Side-chain changes in a minibinder against a Lactobacillales acetyltransferase

The starting design was a 92-residue minibinder that laid its first and third helices across a mostly helical face of an acetyltransferase from Lactobacillales. All structures and binding outcomes described here were predicted computationally, and none was measured.

Target sequence: MNNQITLAYLDYDDLDALQVVSVVSFYESFIDGADPLDMQGYLQTQLTTEILAVELAQSTSKFIGIKDHQILIGYMKVNDEKDAIEIQRLYLLKDYQNKGLGQRLLDEANRYAKTNKNVIYV

Starting design: EEEEEEEEEEEEEKEEKLLAFLQQLFKLFIKAFGGQTNMTPEELLESPVVQKLFKSFIKIFEKHGPKEKVKEKRDQFLQDFKEEAEEKEKKQ

Predicted complex (target, then binder):
């Protein structure tokens, strides 16, 4: 299971994969019975490649991804504040949940925290 | 009778919008993974990771749309993906 699970900091080359994981994770998380067309409107305005590209370009944000055999299956957006970091989004595909992979992402957020940071926000 | 015809036309329009959205998601899938792995097209399509992603897309749309038309879009996607990957191999 975990012999090919790796963490990576994402960049622009990962933009399309980042969007796919965001879209799939969003669909997997909504309440059963929601109409895909209602969700399409949200996805087309909030999780577009344009918005994700802006977020990737921000010097104060980092995207930490987790991959299975080089295929992105989850990620975490970390906002780097002066005295703290904020975990803004943590998405993990449903079939990869409850396997300790979310904790691996959180452990990397702790490693990323700079000296003197006191708080991690969620 | 006229209200029933309008409701049938609205349901057909919603089905077409759902199928178009599904096709857009398949194109995004091809774009995202078709060039980012070292796997062959067949290996990628058969991988457990890709199957899980594809299953999530299809499950939601089969719940809300016509299953046979969703199956047709799935089959067209698989054919398009295979052809696109083969064209990339020829250009290398």
């Amino acid at each position: 299971m975990n012999n090919q699970i790796t963490l990576a900091y994402l960049d622009y080359d990962d933009l399309d994969a980042l969007q796919v994981v965001s879209v799939v994770s969003f669909y997997e998380s909504f309440i059963d019975g929601a109409d895909p067309l209602d969700m399409q409107g949200y996805l087309q305005t909030q999780l577009t490649t344009e918005i994700l590209a802006v977020e990737l370009a921000q010097s104060t944000s980092k995207f930490i991804g987790i991959k299975d055999h080089q295929i992105l299956i989850g990620y975490m957006k970390v906002n780097d504040e002066k005295d703290a970091i904020e975990i803004q989004r943590l998405y993990l595909l449903k079939d990869y949940q409850n396997k300790g992979l979310g904790q691996r992402l959180l452990d990397e957020a702790n490693r990323y925290a700079k000296t003197n940071k006191n708080v991690i926000y969620v | 009778e006229e209200e029933e015809e309008e409701e049938e036309e609205e349901e057909e329009e919603k089905e077409e919008k759902l199928l178009a959205f599904l096709q857009q998601l398949f194109k995004l899938f091809i774009k995202a993974f078709g060039g980012q792995t070292n796997m062959t097209p067949e290996e990628l399509l058969e991988s457990p990771v890709v199957q899980k992603l594809f299953k999530s897309f299809i499950k939601i749309f089969e719940k809300h749309g016509p299953k046979e038309k969703v199956k047709e879009k799935r089959d067209q996607f698989l054919q398009d993906f295979k052809e696109e990957a083969e064209e990339k191999e020829k250009k290398q």

Binder Leu28, Phe33, Leu53 and Phe57 covered a hydrophobic patch that included target Val20, Val24, Ile71 and Leu93. Binder lysines paired with nearby target aspartates, and binder His64 lay along target Gly33 to Pro36. Below, changed residues always belong to the binder, and their contact partners to the target.

1. Leu25, which grazed Val23, was changed to Met; Phe33, against Ala17, Val20 and Ile71, to Leu; and Leu53, against Val24 and Leu93, to Asn. Predicted affinity decreased, and the starting design remained the working design. No reliable pose emerged, but a polar amide at position 53 may have suited its hydrophobic surroundings poorly.

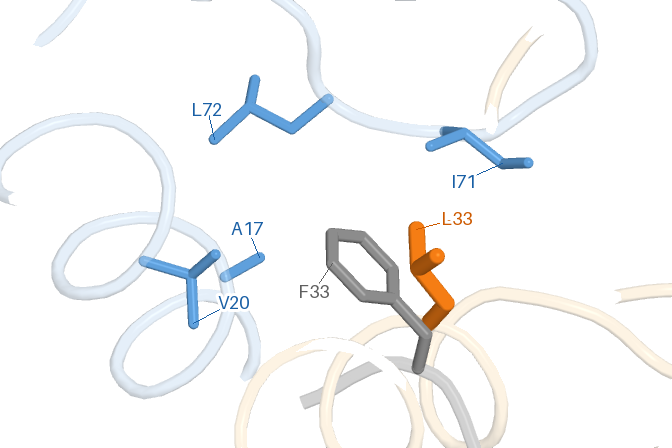
Phe33 to Leu near target Ala17, Val20 and Ile71, with the old side chain gray, the new one orange and target residues blue. Throughout, dashed lines are the polar contacts of just the one model drawn; the text counts only contacts that most of the models share.

2. This step changed Leu18 to Met, Phe33 to Leu and Val49 to Ile. Leu18 had touched Pro36 and Leu37, Val49 had touched Asp68 and Ile71, and Phe33 had covered the hydrophobic patch. The set was predicted to impair binding and was dropped. The variant could not be placed with confidence, leaving the cause open.

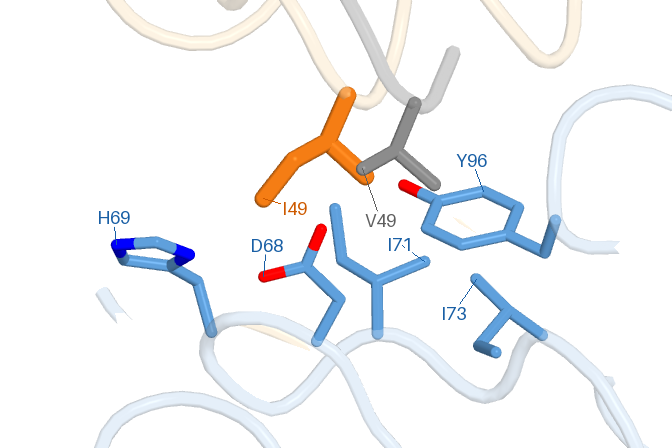
Val49 to Ile beside target Asp68 and Ile71.

3. Phe33 to Leu and Val49 to Ala, both at contacts with Ile71, were joined by Lys52 to Leu, at a contact with Asp95 and Tyr96. These changes were predicted to weaken binding and were not kept. The pose was uncertain, though shrinking two neighbors of Ile71 together may have left it poorly covered.

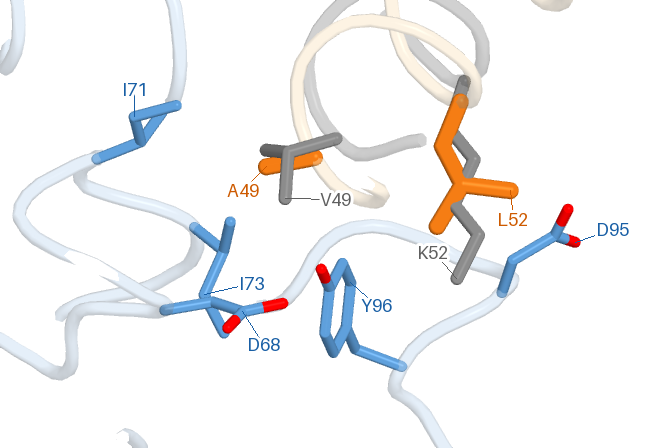
Val49 to Ala and Lys52 to Leu, with target Ile71, Asp95 and Tyr96.

4. Phe33 to Leu, on the same patch, came with His64 to Leu and Glu68 to Lys. His64 had hydrogen-bonded to the Ala34 backbone, while Glu68 had no stable partner. Predicted affinity was essentially unchanged, and the working design stood. Leu33 touched only Ile71, and Leu64 rested against Tyr27 and Pro36. New packing, including binder Leu25 on target Val23, may have offset the lost contacts.

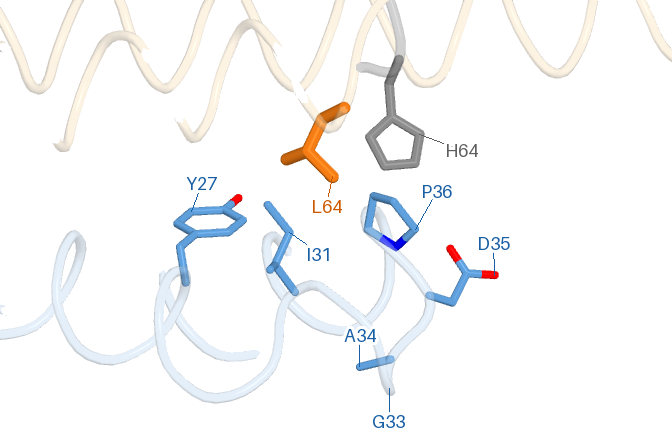
His64 to Leu among target Tyr27, Ala34 and Pro36.

5. Leu28, against Gln19 and Val20, was changed to Asn; Ile60, against Tyr27 and Pro36, to Met; and Lys63, salt-bridged to Asp32, to Asp. The combination was predicted to improve binding and became the working design. In a shifted pose, Asn28 touched Asp16 and hydrogen-bonded to Gln19, Met60 met Val24 and Tyr27, and Asp63 hydrogen-bonded to Tyr27. Binder Leu25 also gained Gln19 and Val20. New hydrogen bonds from both helices plausibly favored this seating, although no change was tested alone.

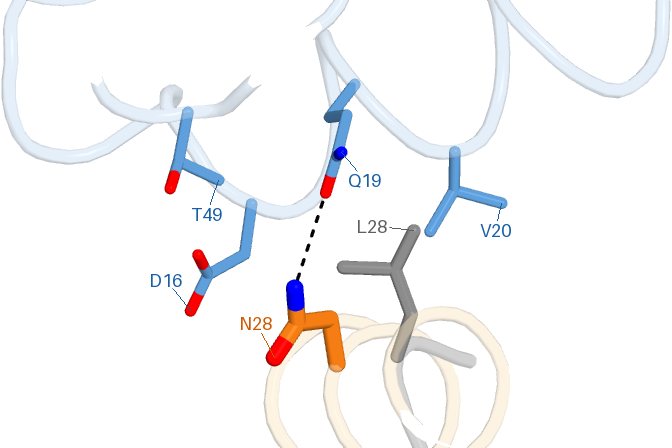
Leu28 to Asn near target Asp16, Gln19 and Val20.

6. The changes were Phe33 to Leu, Gln36 to Leu and Lys52 to Ile. Phe33 had still covered Ala17, Val20 and Ile71, Gln36 had brushed Gln70, and Lys52 had formed a salt bridge with Asp95. Predicted affinity increased, and all three were carried forward. Leu33 made no lasting contact, but Leu36 settled onto Gln70 and Ile71, and Ile52 onto Asp95 and Tyr96. The loop leucine may have taken over the covering of Ile71.

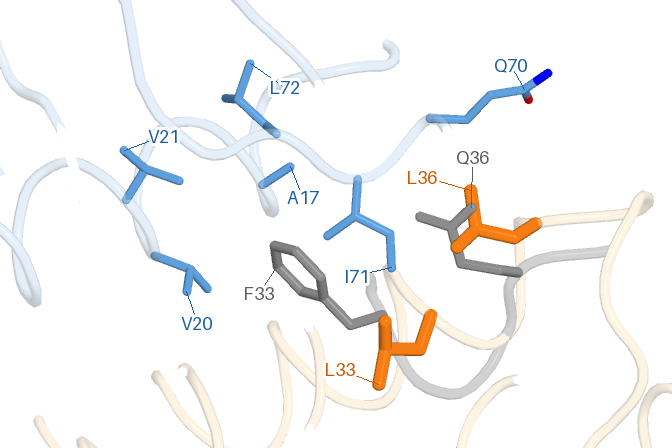
Phe33 to Leu and Gln36 to Leu, with target Val20, Gln70 and Ile71.

7. His64, which now hydrogen-bonded to Tyr27 and touched Met39, was changed to Phe, alongside Lys67 to Val and Val70 to Glu, both off the interface. This was predicted to weaken binding greatly, and the variant was discarded. Phe64 added packing against Ile31 and Pro36 but could not supply the hydrogen bond. That bond may have mattered in the shifted pose, or the other changes may have disturbed the binder's fold.

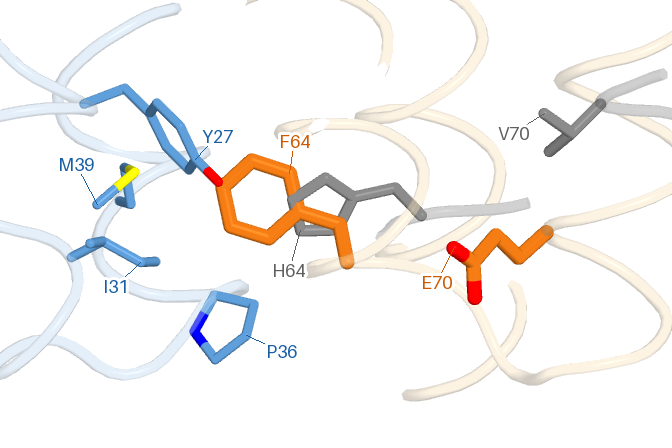
His64 to Phe and Val70 to Glu, shown with target Tyr27, Ile31, Pro36 and Met39.

8. Lys14, in light contact with Leu37 and Gln40, was changed to Glu; Val49, against Asp68 and Ile71, to Leu; and Val50, just reaching Ile71, to Ile. Predicted affinity decreased sharply, so none was retained. There was no dependable pose, but together with steps 2 and 3 the result suggested that valine's size suited position 49.

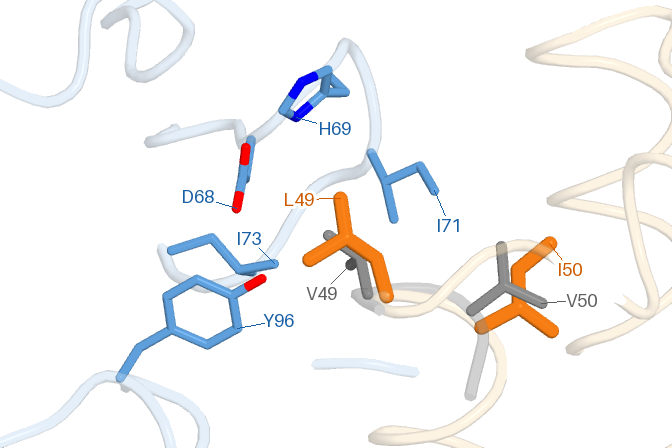
Val49 to Leu and Val50 to Ile near target Asp68, Ile71 and Ile73.

9. This step combined Lys14 to Ser, Leu18 to Asn and Ala32 to Phe. Lys14 had skimmed Leu37 and Gln40, Leu18 had leaned on Gln40, and Ala32 had grazed Asp16 and Ala17. The set was predicted to impair binding severely and was rejected. Ser14 and Asn18 both hydrogen-bonded to Gln40, and Phe32 reached Ala17 and Ile71, yet binder His64 lost its bond to Tyr27. The new contacts may have come at the expense of the overall fit.

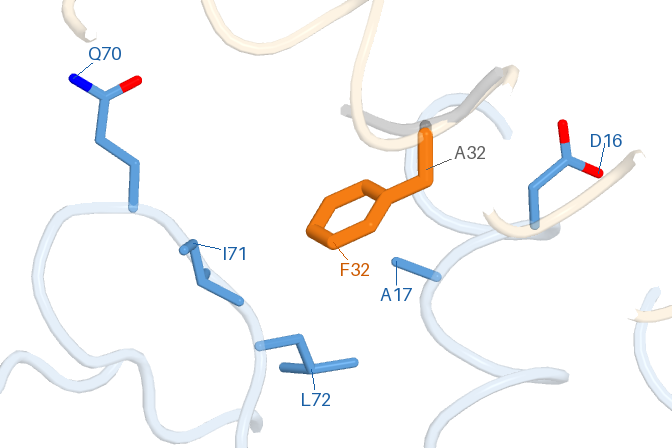
Ala32 to Phe beside target Asp16, Ala17 and Ile71.

10. Phe29, on Val20, was changed to Val; Leu53, on Val24 and Leu93, to Tyr; and Met60, on Tyr27, to Ile. A large decrease in predicted affinity left the working design in place. No trustworthy pose was obtained. Reshaping three hydrophobic contacts at once may have spoiled the match between the surfaces.

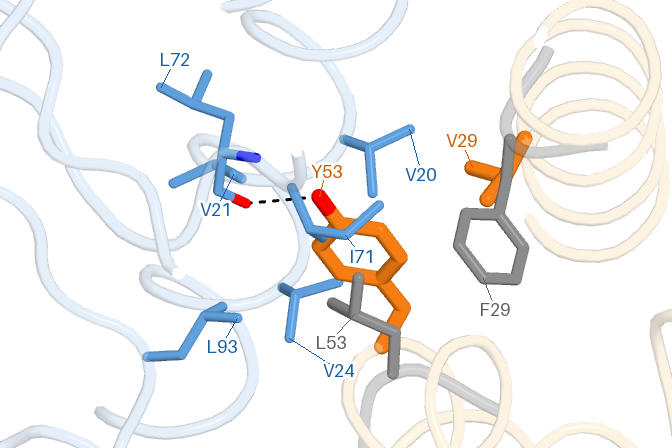
Leu53 to Tyr and Phe29 to Val around target Val20, Val24 and Leu93.

11. Leu25 to Met, Leu53 to Phe and Asp63 to Gly were made together. Leu25 had covered Gln19, Val20 and Val23, Leu53 had touched Val24 and Leu93, and Asp63 had bonded to Tyr27. The changes were predicted to weaken binding substantially and were abandoned. Met25 kept the same partners, but Phe53 traded Val24 for Val20, Val21 and Ile73, and Gly63 lost the hydrogen bond. Either the bulky ring or the missing bond could have contributed.

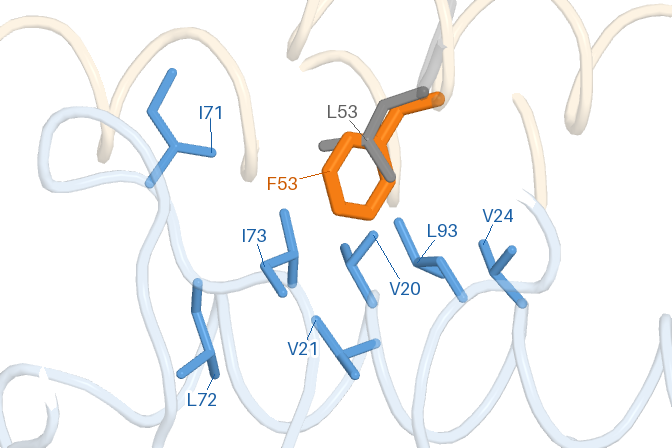
Leu53 to Phe among target Val20, Val21, Val24, Ile73 and Leu93.

12. Asn28, bonded to Gln19, was changed to Gln; Gly34, without a stable contact, to Leu; and Leu53, against Val24 and Leu93, to Gln. Predicted affinity decreased steeply, and the variant was set aside. Its placement was unresolved, but as in step 1, an amide had replaced a leucine on the hydrophobic patch, a likely liability.

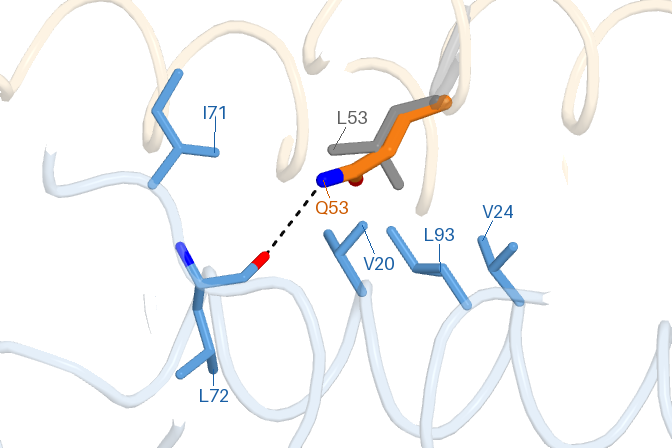
Leu53 to Gln near target Val20, Val24 and Leu93.

13. The changes were Ala32 to Asn, Ile52 to Lys and Lys59 to Thr. Ala32 had brushed Asp16 and Ala17, Ile52 had rested on Asp95 and Tyr96, and Lys59 had just reached Tyr27. They were predicted to impair binding markedly and were not adopted. Lys52 kept the same partners and Asn32 bonded to Asp16, while binder Asn28 lost its bond to Gln19 and binder Leu36 left Ile71. Undoing these gains from steps 5 and 6 may explain the decline.

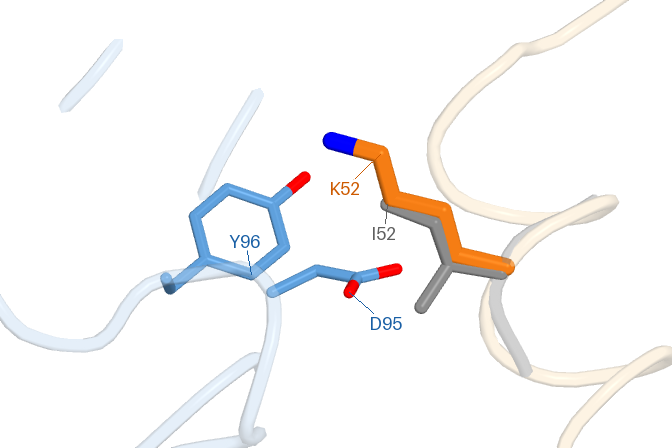
Ile52 to Lys beside target Asp95 and Tyr96.

14. Glu11, against Leu37, was changed to Ile; Leu33, with no lasting partner, to Asn; and Ile52, against Asp95 and Tyr96, to Phe. Predicted affinity decreased greatly, and the working design was retained. Without a reliable pose, the contacts offered no explanation.

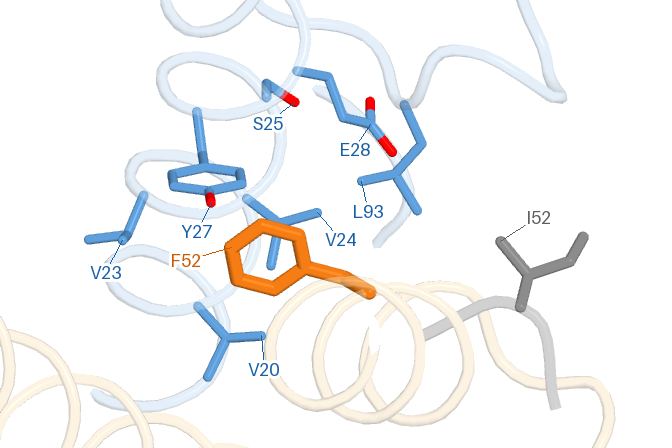
Ile52 to Phe, with the variant laid onto the earlier design's pose, and target Val24, Glu28 and Leu93 drawn.

15. Phe21, on Val23 and Leu43, and Phe29, on Val20, were each changed to Leu, and Leu53, on Val24 and Leu93, to Tyr. The trio was predicted to weaken binding severely and was dropped. Leu21 lost Val23, Leu29 kept Val20, and Tyr53 added Val20 and a hydrogen bond to the Leu72 backbone. Binder Ser56 left Val24. The new bond apparently could not compensate for the smaller helix 1 side chains or for possible crowding at position 53.

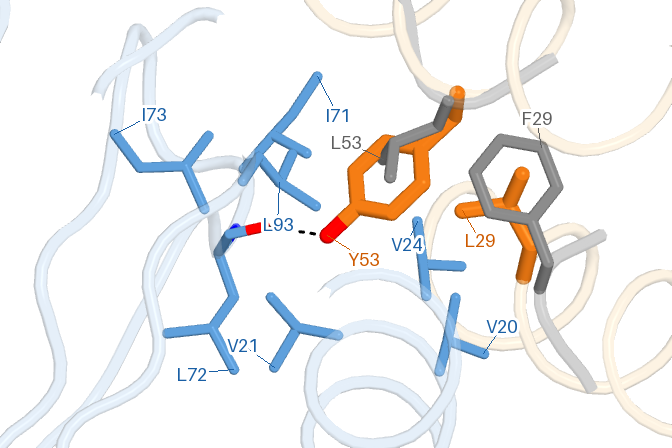
Leu53 to Tyr and Phe29 to Leu, with target Val20, Val24, Leu72 and Leu93.

16. Glu2 to Gly and Gly35 to Lys, at positions without stable contacts, accompanied Lys31 to Asn, at a salt bridge with Asp16. These changes were predicted to strengthen binding and were kept. Asn31 only grazed Asp16, and Lys35 lightly touched Asp13 and Asp16. A positive charge near both aspartates may have helped, but these sparse contacts did not clearly account for the gain.

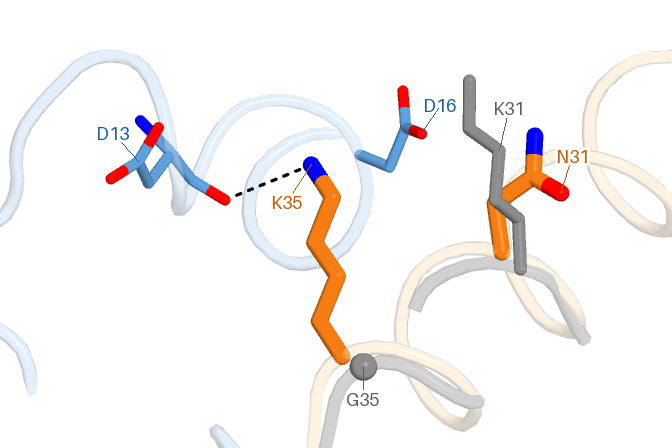
Lys31 to Asn and Gly35 to Lys near target Asp13 and Asp16.

The best design combined the changes from steps 5, 6 and 16. Its interface was modelled with confidence, and its predicted affinity was far higher than that of the starting design.

Final design: EGEEEEEEEEEEEKEEKLLAFLQQLFKNFINALGKLTNMTPEELLESPVVQILFKSFIKMFEDHGPKEKVKEKRDQFLQDFKEEAEEKEKKQ

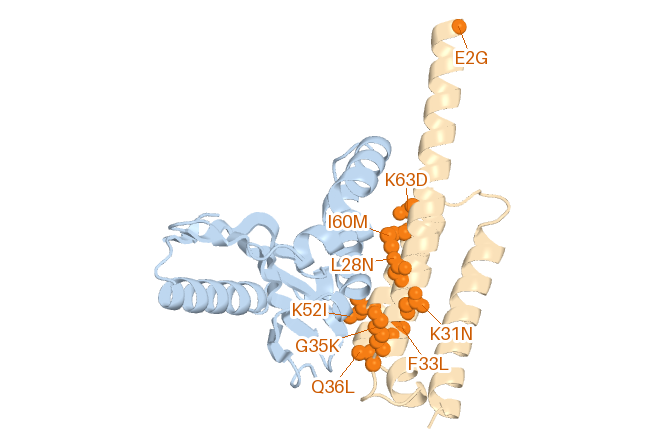
The final complex, with the target pale blue, the binder pale orange and side chains that differ from the start as orange spheres.

Because changes came in groups, the preferences at single positions remained inferences. The predictions favored a hydrophobic center, with binder Phe21, Leu25, Phe29, Leu53 and Phe57 over target Val20, Val23, Val24 and Leu93. Beside it they favored aliphatic side chains, with binder Leu36 and Val49 on target Ile71, and binder Ile52 against target Asp95. Hydrogen-bonding side chains suited the edges, where binder Asn28 met target Gln19, and binder Asp63 and His64 met target Tyr27, which binder Met60 also covered. The predictions disfavored variants with polar or aromatic residues at binder position 53, replacements for Val49, larger residues at position 32, or loss of the hydrogen bonds to Gln19 and Tyr27, even when new contacts appeared elsewhere.